# Reading a helical binder against an acidic, leucine-lined groove

The target is a sigma factor-like helix-turn-helix DNA-binding protein from Oscillospiraceae, or possibly one domain of it.

Target sequence: MAAAEEQVKAFLRQYLECEREIEVRAEELARCRCLAVKTTGAVSGERVQGSRRNRLEETVERIVELEEALLEQVDRLQGTKEAVDRVIAAVDNGEQRAVLQMRYLAGKNWEETGDALGYSLRHAARLHNLAVKELAGRGETGLLGRAEGRCT

The site lies entirely on helices and poses a mixed chemical problem. L29, L70, L71, V74 and L77 offer greasy surface, with A26 and A30 adding small, shallow patches. Around them sit acids: E19, E23, E27, E67, D75 and E82. A few basic residues, R31, R33 and K81, break up the negative charge. A binder has to cover the leucines without stranding its own charges beside like ones.

The starting design is a minibinder that meets this site with two helices.

Starting binder: REREEERLERRLKGLSHLLNILERMVEREERGGGSEESIEAIAEVREVFLRMKRMYMRRRRRARRRR

This is the structural model for those sequences.
């Protein structure tokens, strides 16, 4: 059914989504560290500005939070990759597995996927859809549930 | 002891992946004409996690020697 197929695709997307979230956090961390440097320089000027000092404290707290979140997220990234890998490996057809690997592990778009595998964009999309349908038809509850709860 | 080694290996794999992501981010910022300040800020984040990875590598070496 279409709802089950959407659940399979959402599961397969988890690895690259996690990787993108890591990029977003790393960029925020860079901005926060840059801001802390600028604010520290202003504080050395001995100005009586309690709101500026409060902003520095908030920025430092944010930096610590982001670093901790990134560390936890990289731990999760490895488990998510293994879970997506395992589900893709369950697909019987090797061409279908290769398309899924390109799309959901390597992050290639349809053109890049077709170029790497020697397929037309349309053929790669067809293989993908067949693989998703197969996974959805297998009653994927047990496999999909593992990606959310555990590292292998 | 076995648990510590498994955690160290998992953490080291994750940090290596993060460092690759950060390297790609620096390259993208340079190629996109980003400011020196912006490029340097991302590179400093990379250095933080590189030092952290080195710390875990030393822990792993010590754990292996105790065996």
């Amino acid at each position: 059914m279409a709802a089950a197929e959407e659940q399979v695709k959402a599961f397969l997307r988890q690895y690259l989504e996690c990787e993108r979230e890591i990029e977003v956090r790393a960029e925020e961390l860079a901005r926060c560290r840059c801001l802390a440097v600028k604010t520290t320089g202003a504080v050395s000027g001995e100005r009586v500005q309690g709101s500026r000092r409060n902003r520095l404290e908030e920025t430092v707290e944010r930096i610590v939070e982001l670093e901790e979140a990134l560390l936890e997220q990289v731990d999760r990234l490895q488990g998510t990759k293994e879970a997506v890998d395992r589900v893709i490996a369950a697909v019987d057809n090797g061409e279908q597995r290769a398309v899924l690997q390109m799309r959901y592990l390597a992050g290639k778009n349809w053109e890049e996927t077709g170029d790497a595998l020697g397929y037309s964009l349309r053929h790669a999309a067809r293989l993908h859809n067949l693989a998703v349908k197969e996974l959805a038809g297998r009653g994927e509850t047990g496999l999909l549930g593992r990606a959310e709860g555990r590292c292998t | 002891r076995e648990r510590e080694e498994e955690r160290l290996e998992r953490r080291l794999k994750g940090l290596s992946h993060l460092l690759n992501i950060l390297e790609r981010m620096v390259e993208r910022e340079e190629r996109g004409g980003g400011s020196e300040e912006s490029i340097e800020a991302i590179a400093e984040v990379r250095e933080v996690f590189l030092r952290m990875k080195r710390m875990y590598m030393r822990r792993r070496r010590r754990a292996r020697r105790r065996r």

On its first helix, L15 and L18 lie against L71 and V74 of the target, while R11, R24 and R28 form salt bridges with D75, E19 and E23. On the second, A41, V45, F49 and M52 cover A30, L29, L70 and L71. Every structure and every binding effect described here is a computed prediction, not a laboratory measurement.

Each trial makes one substitution in the template, the best design so far, and is compared with it. A substitution is carried forward only if the prediction improves.

## M25F

M25 is on the binder's first helix, where its flexible side chain packs against E23, A26 and E27 of the target. The substitution puts a rigid aromatic ring there.

It is predicted to be strongly damaging, and the template keeps M25. F25 makes only marginal contact with the same three residues, and E37 on the second helix loses its packing on C34. Phenylalanine is hydrophobic too, so the likely problem is the shape and stiffness of the ring rather than its polarity.

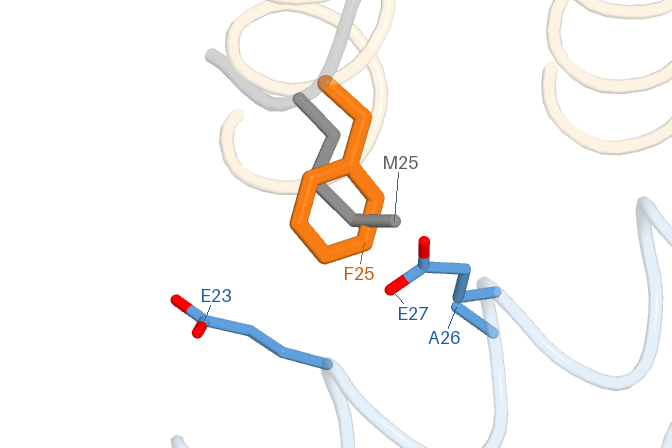
M25F, with the old side chain in gray, the new one in orange and target residues E23, A26 and E27 in blue. In every panel, a dashed line is a polar contact in that particular model; the description keeps to bonds found in a majority of the models.

## K13E

K13 sits near the start of the interface on helix 1, packing along Q78 of the target. Glutamate reverses its charge and shortens the side chain.

Computed binding stays about level, so K13 remains. E13 hardly reaches Q78, though H17 of the binder picks up a hydrogen bond to that residue. Q78 is uncharged, which may be why losing a positive charge beside it costs so little.

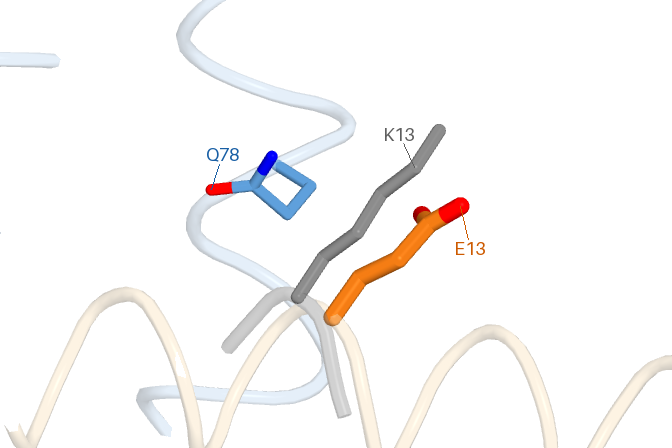
K13E beside target residue Q78.

## R28Y

R28, toward the end of helix 1, forms a salt bridge with E23 of the target. Tyrosine exchanges the positive charge for a neutral aromatic ring with a hydroxyl group.

The variant is expected to be a weaker binder, and R28 is retained. Y28 finds no lasting contact on the target. The loss of a charge partner for E23 is a plausible reason for the decline.

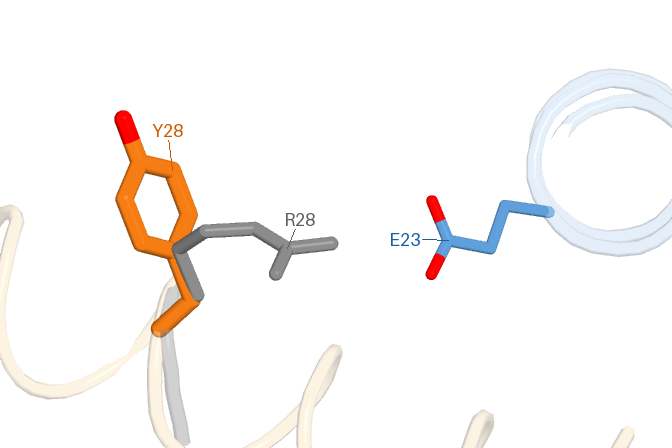
R28Y near target residue E23.

## K13L

The same lysine is now replaced by leucine, which is uncharged and hydrophobic. In the template, K13 lies along Q78.

This substitution is predicted to be tolerated, with no clear gain, so the template is unchanged. L13 still packs on Q78. Together with K13E, this suggests that the position is not particular about charge: positive, negative and neutral side chains all come out about equal.

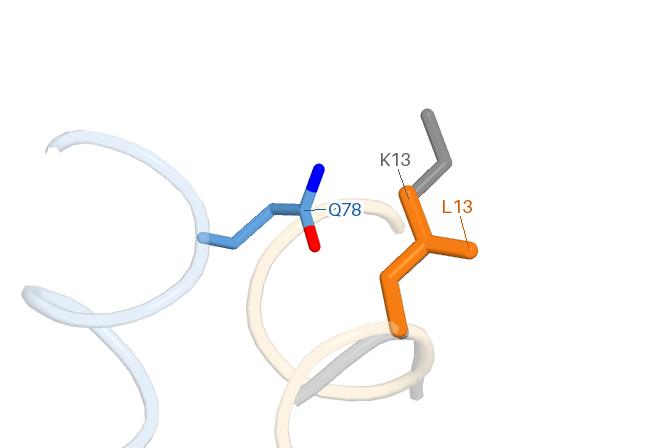
K13L beside target residue Q78.

## G14E

G14 is on helix 1, close to V74 and Q78 but making little contact with either. Glutamate adds both bulk and negative charge at a spot where the binder had no side chain.

Predicted binding is weaker, and G14 stays. E14 packs against D75, placing two acids side by side. R11 loses its salt bridge with that same D75, and H17 loses its hydrogen bond to E19. K13 gains a backbone hydrogen bond to Q78 and L18 gains packing on L70, but these do not rescue the prediction. Repulsion between like charges is the likeliest cause.

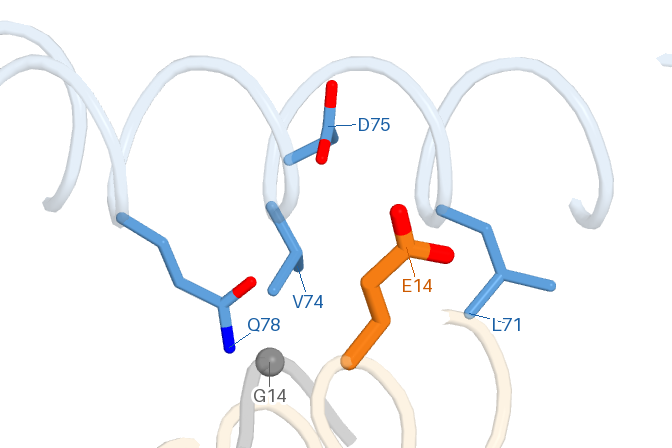
G14E with target residues L71, V74, D75 and Q78.

## G32S

G32 lies at the far end of helix 1, near the link between the helices, and has no steady contact with the target. Serine adds a small polar side chain.

Computed binding is essentially unchanged, and the template keeps its glycine. S32 does not touch the target either, which fits the flat result.

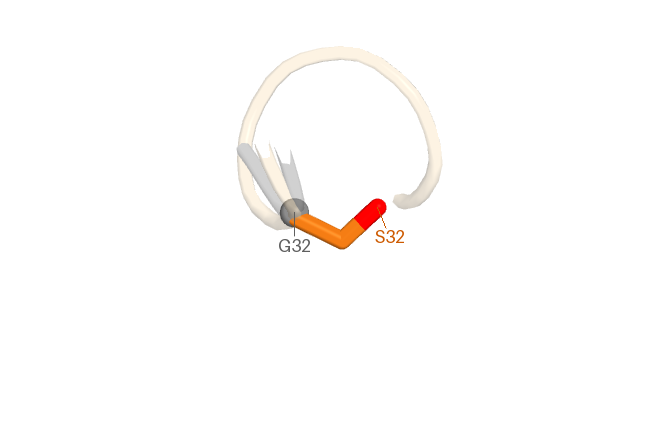
G32S, at a position with no target residue close enough to be drawn.

## R11M

R11 does two jobs from helix 1: it packs on L71 and D75 of the target, and it forms a salt bridge with D75. Methionine keeps a long, flexible chain but gives up the charge.

Predicted binding falls sharply, so R11 is kept. M11 only grazes L71, V74 and D75. Its hydrophobic character does not make up for what is lost, and the missing positive charge opposite D75 probably accounts for much of the drop.

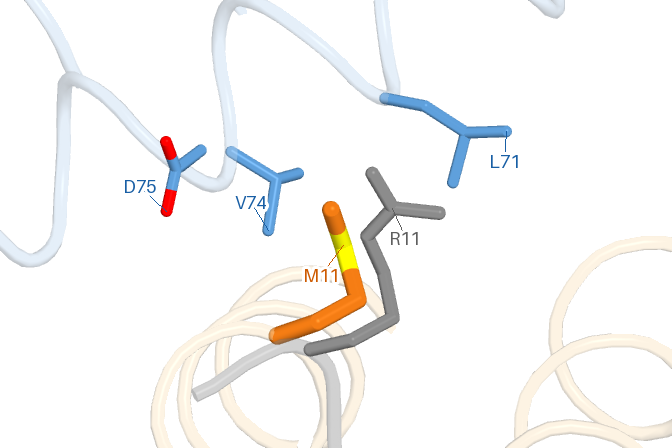
R11M with target residues L71, V74 and D75.

## I21T

I21 is at the middle of helix 1, packed among E19, I22 and E23 of the target. Threonine is also branched, but it is smaller and more polar.

The substitution is predicted to be damaging, and isoleucine remains in the template. T21 keeps its packing on E23 but loses E19 and I22. Nearby, H17 shifts its packing from Y15 to E19, and E37 lets go of C34. The reduced hydrophobic surface beside I22 is a reasonable explanation.

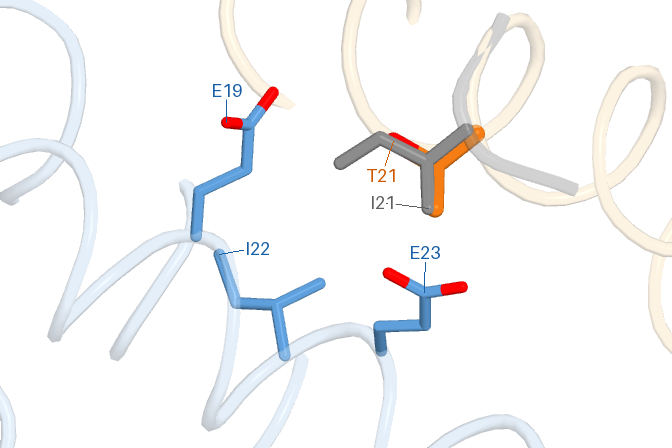
I21T with target residues E19, I22 and E23.

## Y56F

Y56, late in the second helix, sits at the edge of the interface and only brushes L71 of the target. Phenylalanine keeps the ring and removes the hydroxyl group.

The change is predicted to be neutral, and Y56 stays. F56 has no steady contact with the target, and E37 loses its packing on C34. A side chain that contributed so little to begin with probably has little to lose.

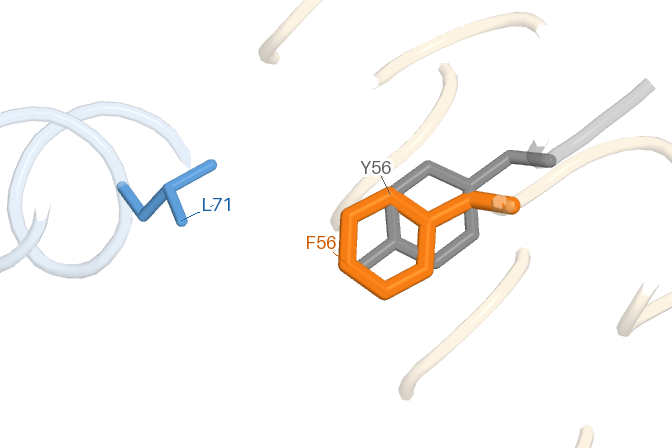
Y56F near target residue L71.

## S38M

S38 is near the start of helix 2 and makes no steady contact with the target. Methionine replaces this short polar side chain with a long, flexible, hydrophobic one.

The substitution is predicted to be advantageous, so M38 is carried forward into the template. It packs on A30 and R31, surface that serine left uncovered. Elsewhere, R10 begins to pack on Q78 and E44 forms a salt bridge with R33, while E37 gives up its packing on C34. The added hydrophobic contact likely helps, though these accompanying shifts may contribute.

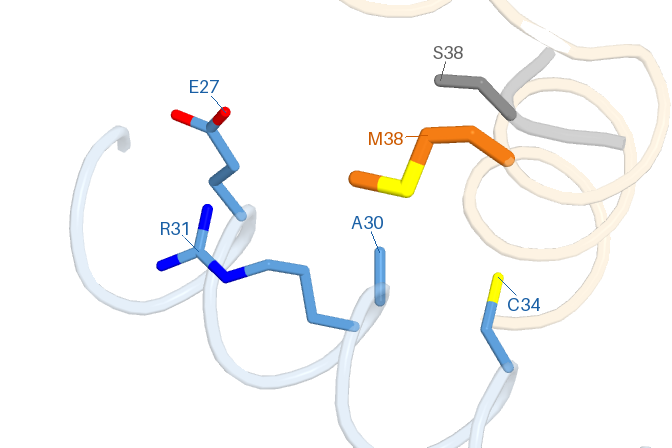
S38M with target residues E27, A30, R31 and C34.

## R24K

R24, on helix 1, forms a salt bridge with E19 of the target. Lysine preserves the positive charge on a differently shaped side chain.

Computed binding barely moves, and the template, which now has M38, keeps R24. Yet K24 shows no steady contact with the target, and the salt bridge is gone. The contacts alone do not explain why that loss carries no visible penalty.

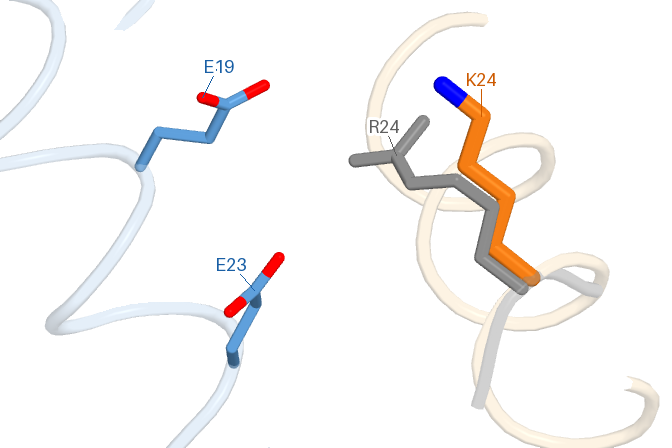
R24K near target residues E19 and E23.

## H17L

H17 is in the central stretch of helix 1. It packs on Y15 and L77 of the target and forms a hydrogen bond to E19. Leucine is purely hydrophobic and cannot form that bond.

The new version is expected to be a stronger binder, and L17 joins M38 in the template. L17 leaves Y15 and E19 and packs instead on L77, Q78 and K81. Alongside it, L15 adds packing on V74 and I21 on I22. A better hydrophobic match to L77 probably outweighs the lost hydrogen bond.

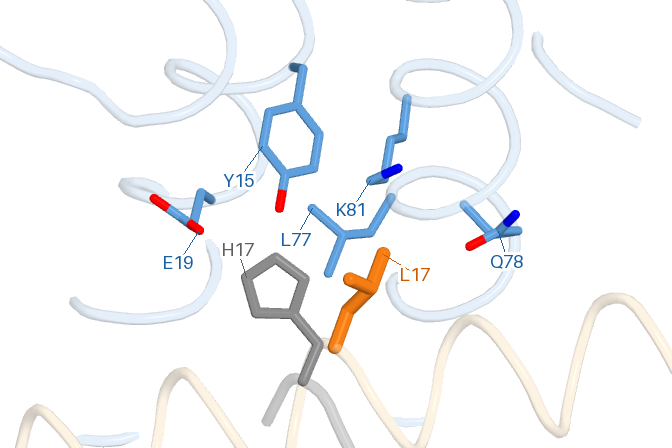
H17L with target residues Y15, E19, L77, Q78 and K81.

## E37L

E37, at the start of helix 2 and next to M38, now comes only marginally near C34 of the target. Leucine swaps its negative charge for a hydrophobic side chain.

Computed binding goes down by a large margin, so E37 is retained. This happens even though L37 packs on E27, A30 and R31. The whole binder settles into a shifted pose, in which R10, K13 and L17 all lose their packing on Q78, while R11, L15 and L18 gain contacts elsewhere. The new local packing may come at the expense of a better overall fit.

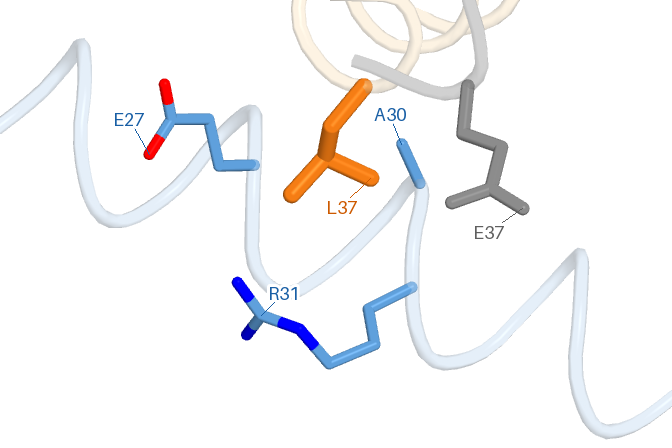
E37L with target residues E27, A30 and R31, the old binder laid onto the new pose.

## I21V

I21 is revisited, this time with valine, which is hydrophobic and branched but slightly smaller. The template's isoleucine packs on E19, I22 and E23.

The change is predicted to be tolerated without a clear benefit, and I21 stays. V21 holds on to E19 and E23 but loses its packing on I22. Since threonine is predicted to do worse here and valine is not, keeping the side chain hydrophobic seems to matter more than its exact size.

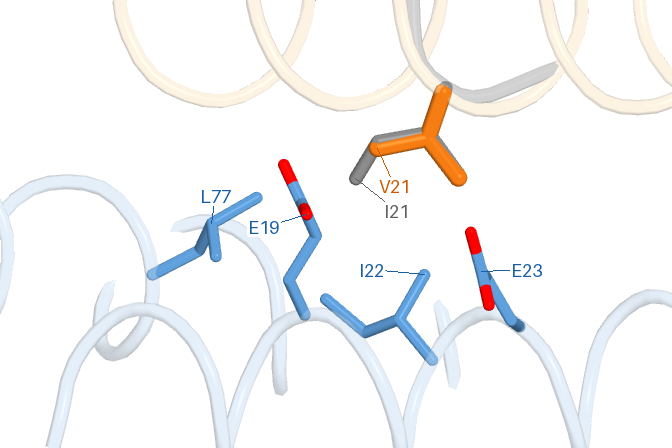
I21V with target residues E19, I22, E23 and L77.

## K13L in the M38 and L17 template

This leucine substitution returns in a changed setting, with M38 and L17 now in place. K13 still packs on Q78.

Predicted binding is again about the same, and lysine is kept. L13 also packs on Q78, so the contact is preserved. The neighboring L17 does not appear to make a second leucine here any more valuable.

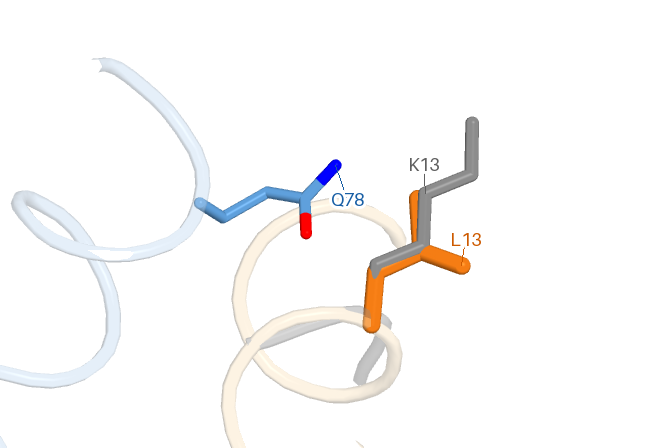
K13L beside target residue Q78, in the template carrying M38 and L17.

## V48I

V48 is on helix 2, at the margin of the interface, with only slight contact to R33 and E67 of the target. Isoleucine extends the hydrophobic side chain a little.

No meaningful change in binding is predicted, and V48 remains. I48 touches R33 and E67 just as lightly. Both of these target residues are charged, so they probably offer little to a slightly larger greasy group.

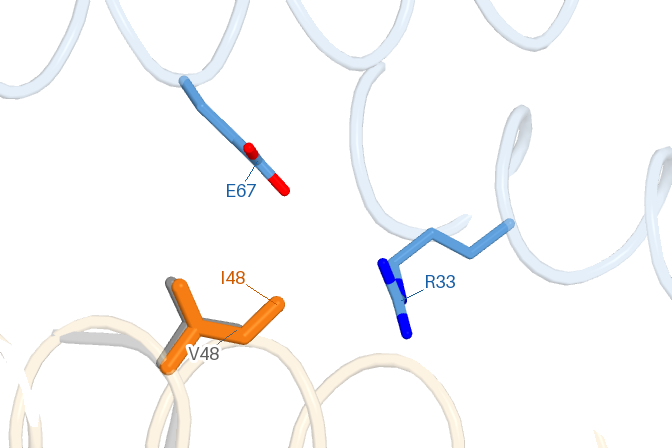
V48I near target residues R33 and E67.

## E44D

E44, on helix 2, forms a salt bridge with R33 of the target. Aspartate carries the same charge on a shorter side chain.

Computed binding holds roughly steady, so the template keeps E44. D44 scarcely reaches R33, and the salt bridge is lost, probably because of its shorter reach. The flat outcome suggests that this ion pair adds little to the prediction.

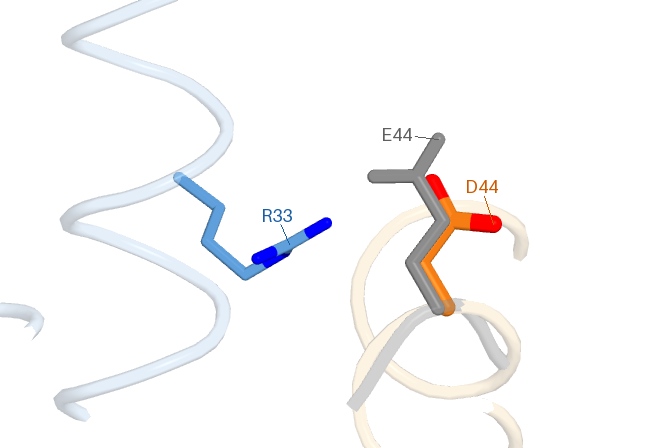
E44D near target residue R33.

## V45M

V45 is in the middle of helix 2 and packs on L29 of the target. Methionine is longer and more flexible, and still hydrophobic.

Predicted binding is about equal, and valine stays. M45 spreads over A26, L29, A30 and R33, while R11 gains packing on D75 and L15 on L71. L17, however, loses its packing on Q78. That loss may offset some of the gains, but the contacts do not settle why the wider coverage brings no advantage.

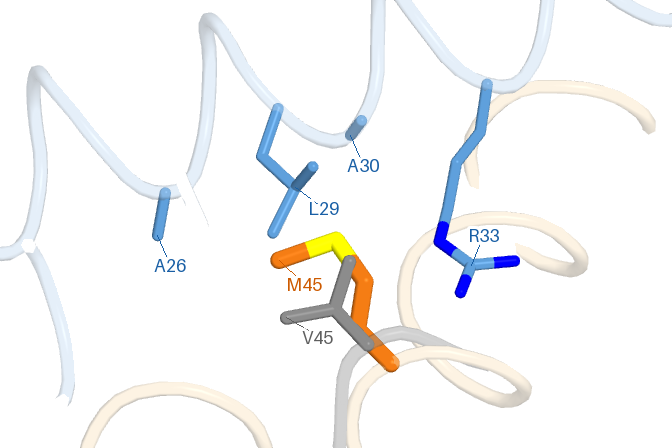
V45M with target residues A26, L29, A30 and R33.

## The best design

The best design carries two substitutions, S38M and H17L, and is predicted to bind better than the starting binder. Its modelled interface is confident, but whether it binds in reality is unknown.

Final binder: REREEERLERRLKGLSLLLNILERMVEREERGGGSEEMIEAIAEVREVFLRMKRMYMRRRRRARRRR

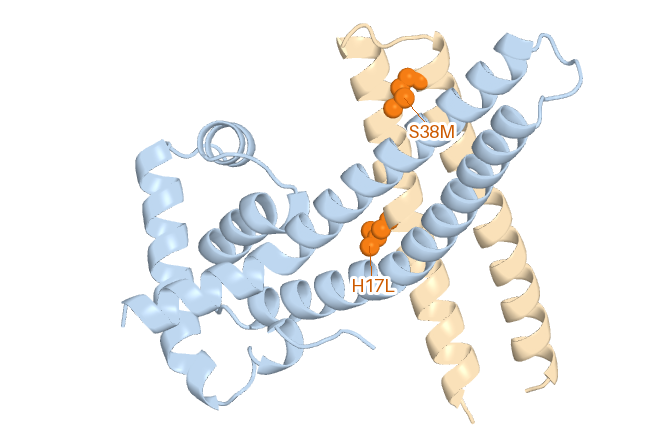
The whole final complex, with the target in pale blue, the binder in pale orange and the side chains that differ from the start as orange spheres.

## What this target wants from a binder

The predictions favor a hydrophobic first helix with positive charges placed opposite the target's acids. Position 17 favors leucine over histidine, covering L77 and the neighboring Q78 and K81. Position 21 needs a hydrophobic side chain near I22: isoleucine and valine are comparable, while threonine is predicted to be weaker. Position 25 favors flexible methionine over a rigid phenylalanine ring beside E23, A26 and E27.

Charge matters most clearly at position 11, where arginine answers D75 and methionine is a poor substitute. Arginine at 28 is likewise favored over tyrosine opposite E23. Not every salt bridge carries equal weight, though: R24K and E44D both lose theirs with little predicted effect.

On the second helix, position 38 rewards a long, flexible hydrophobic side chain over A30 and R31. That lesson does not extend to its neighbor, where leucine in place of E37 shifts the pose and sharply weakens predicted binding. Position 45 accepts either valine or methionine against L29.

The main things to avoid are an added acid at position 14, close to D75, and new hydrophobic contacts that disturb the overall pose. Positions 13, 32, 48 and 56 tolerate the changes tried here, so the predictions give little reason to expect much from similar substitutions there.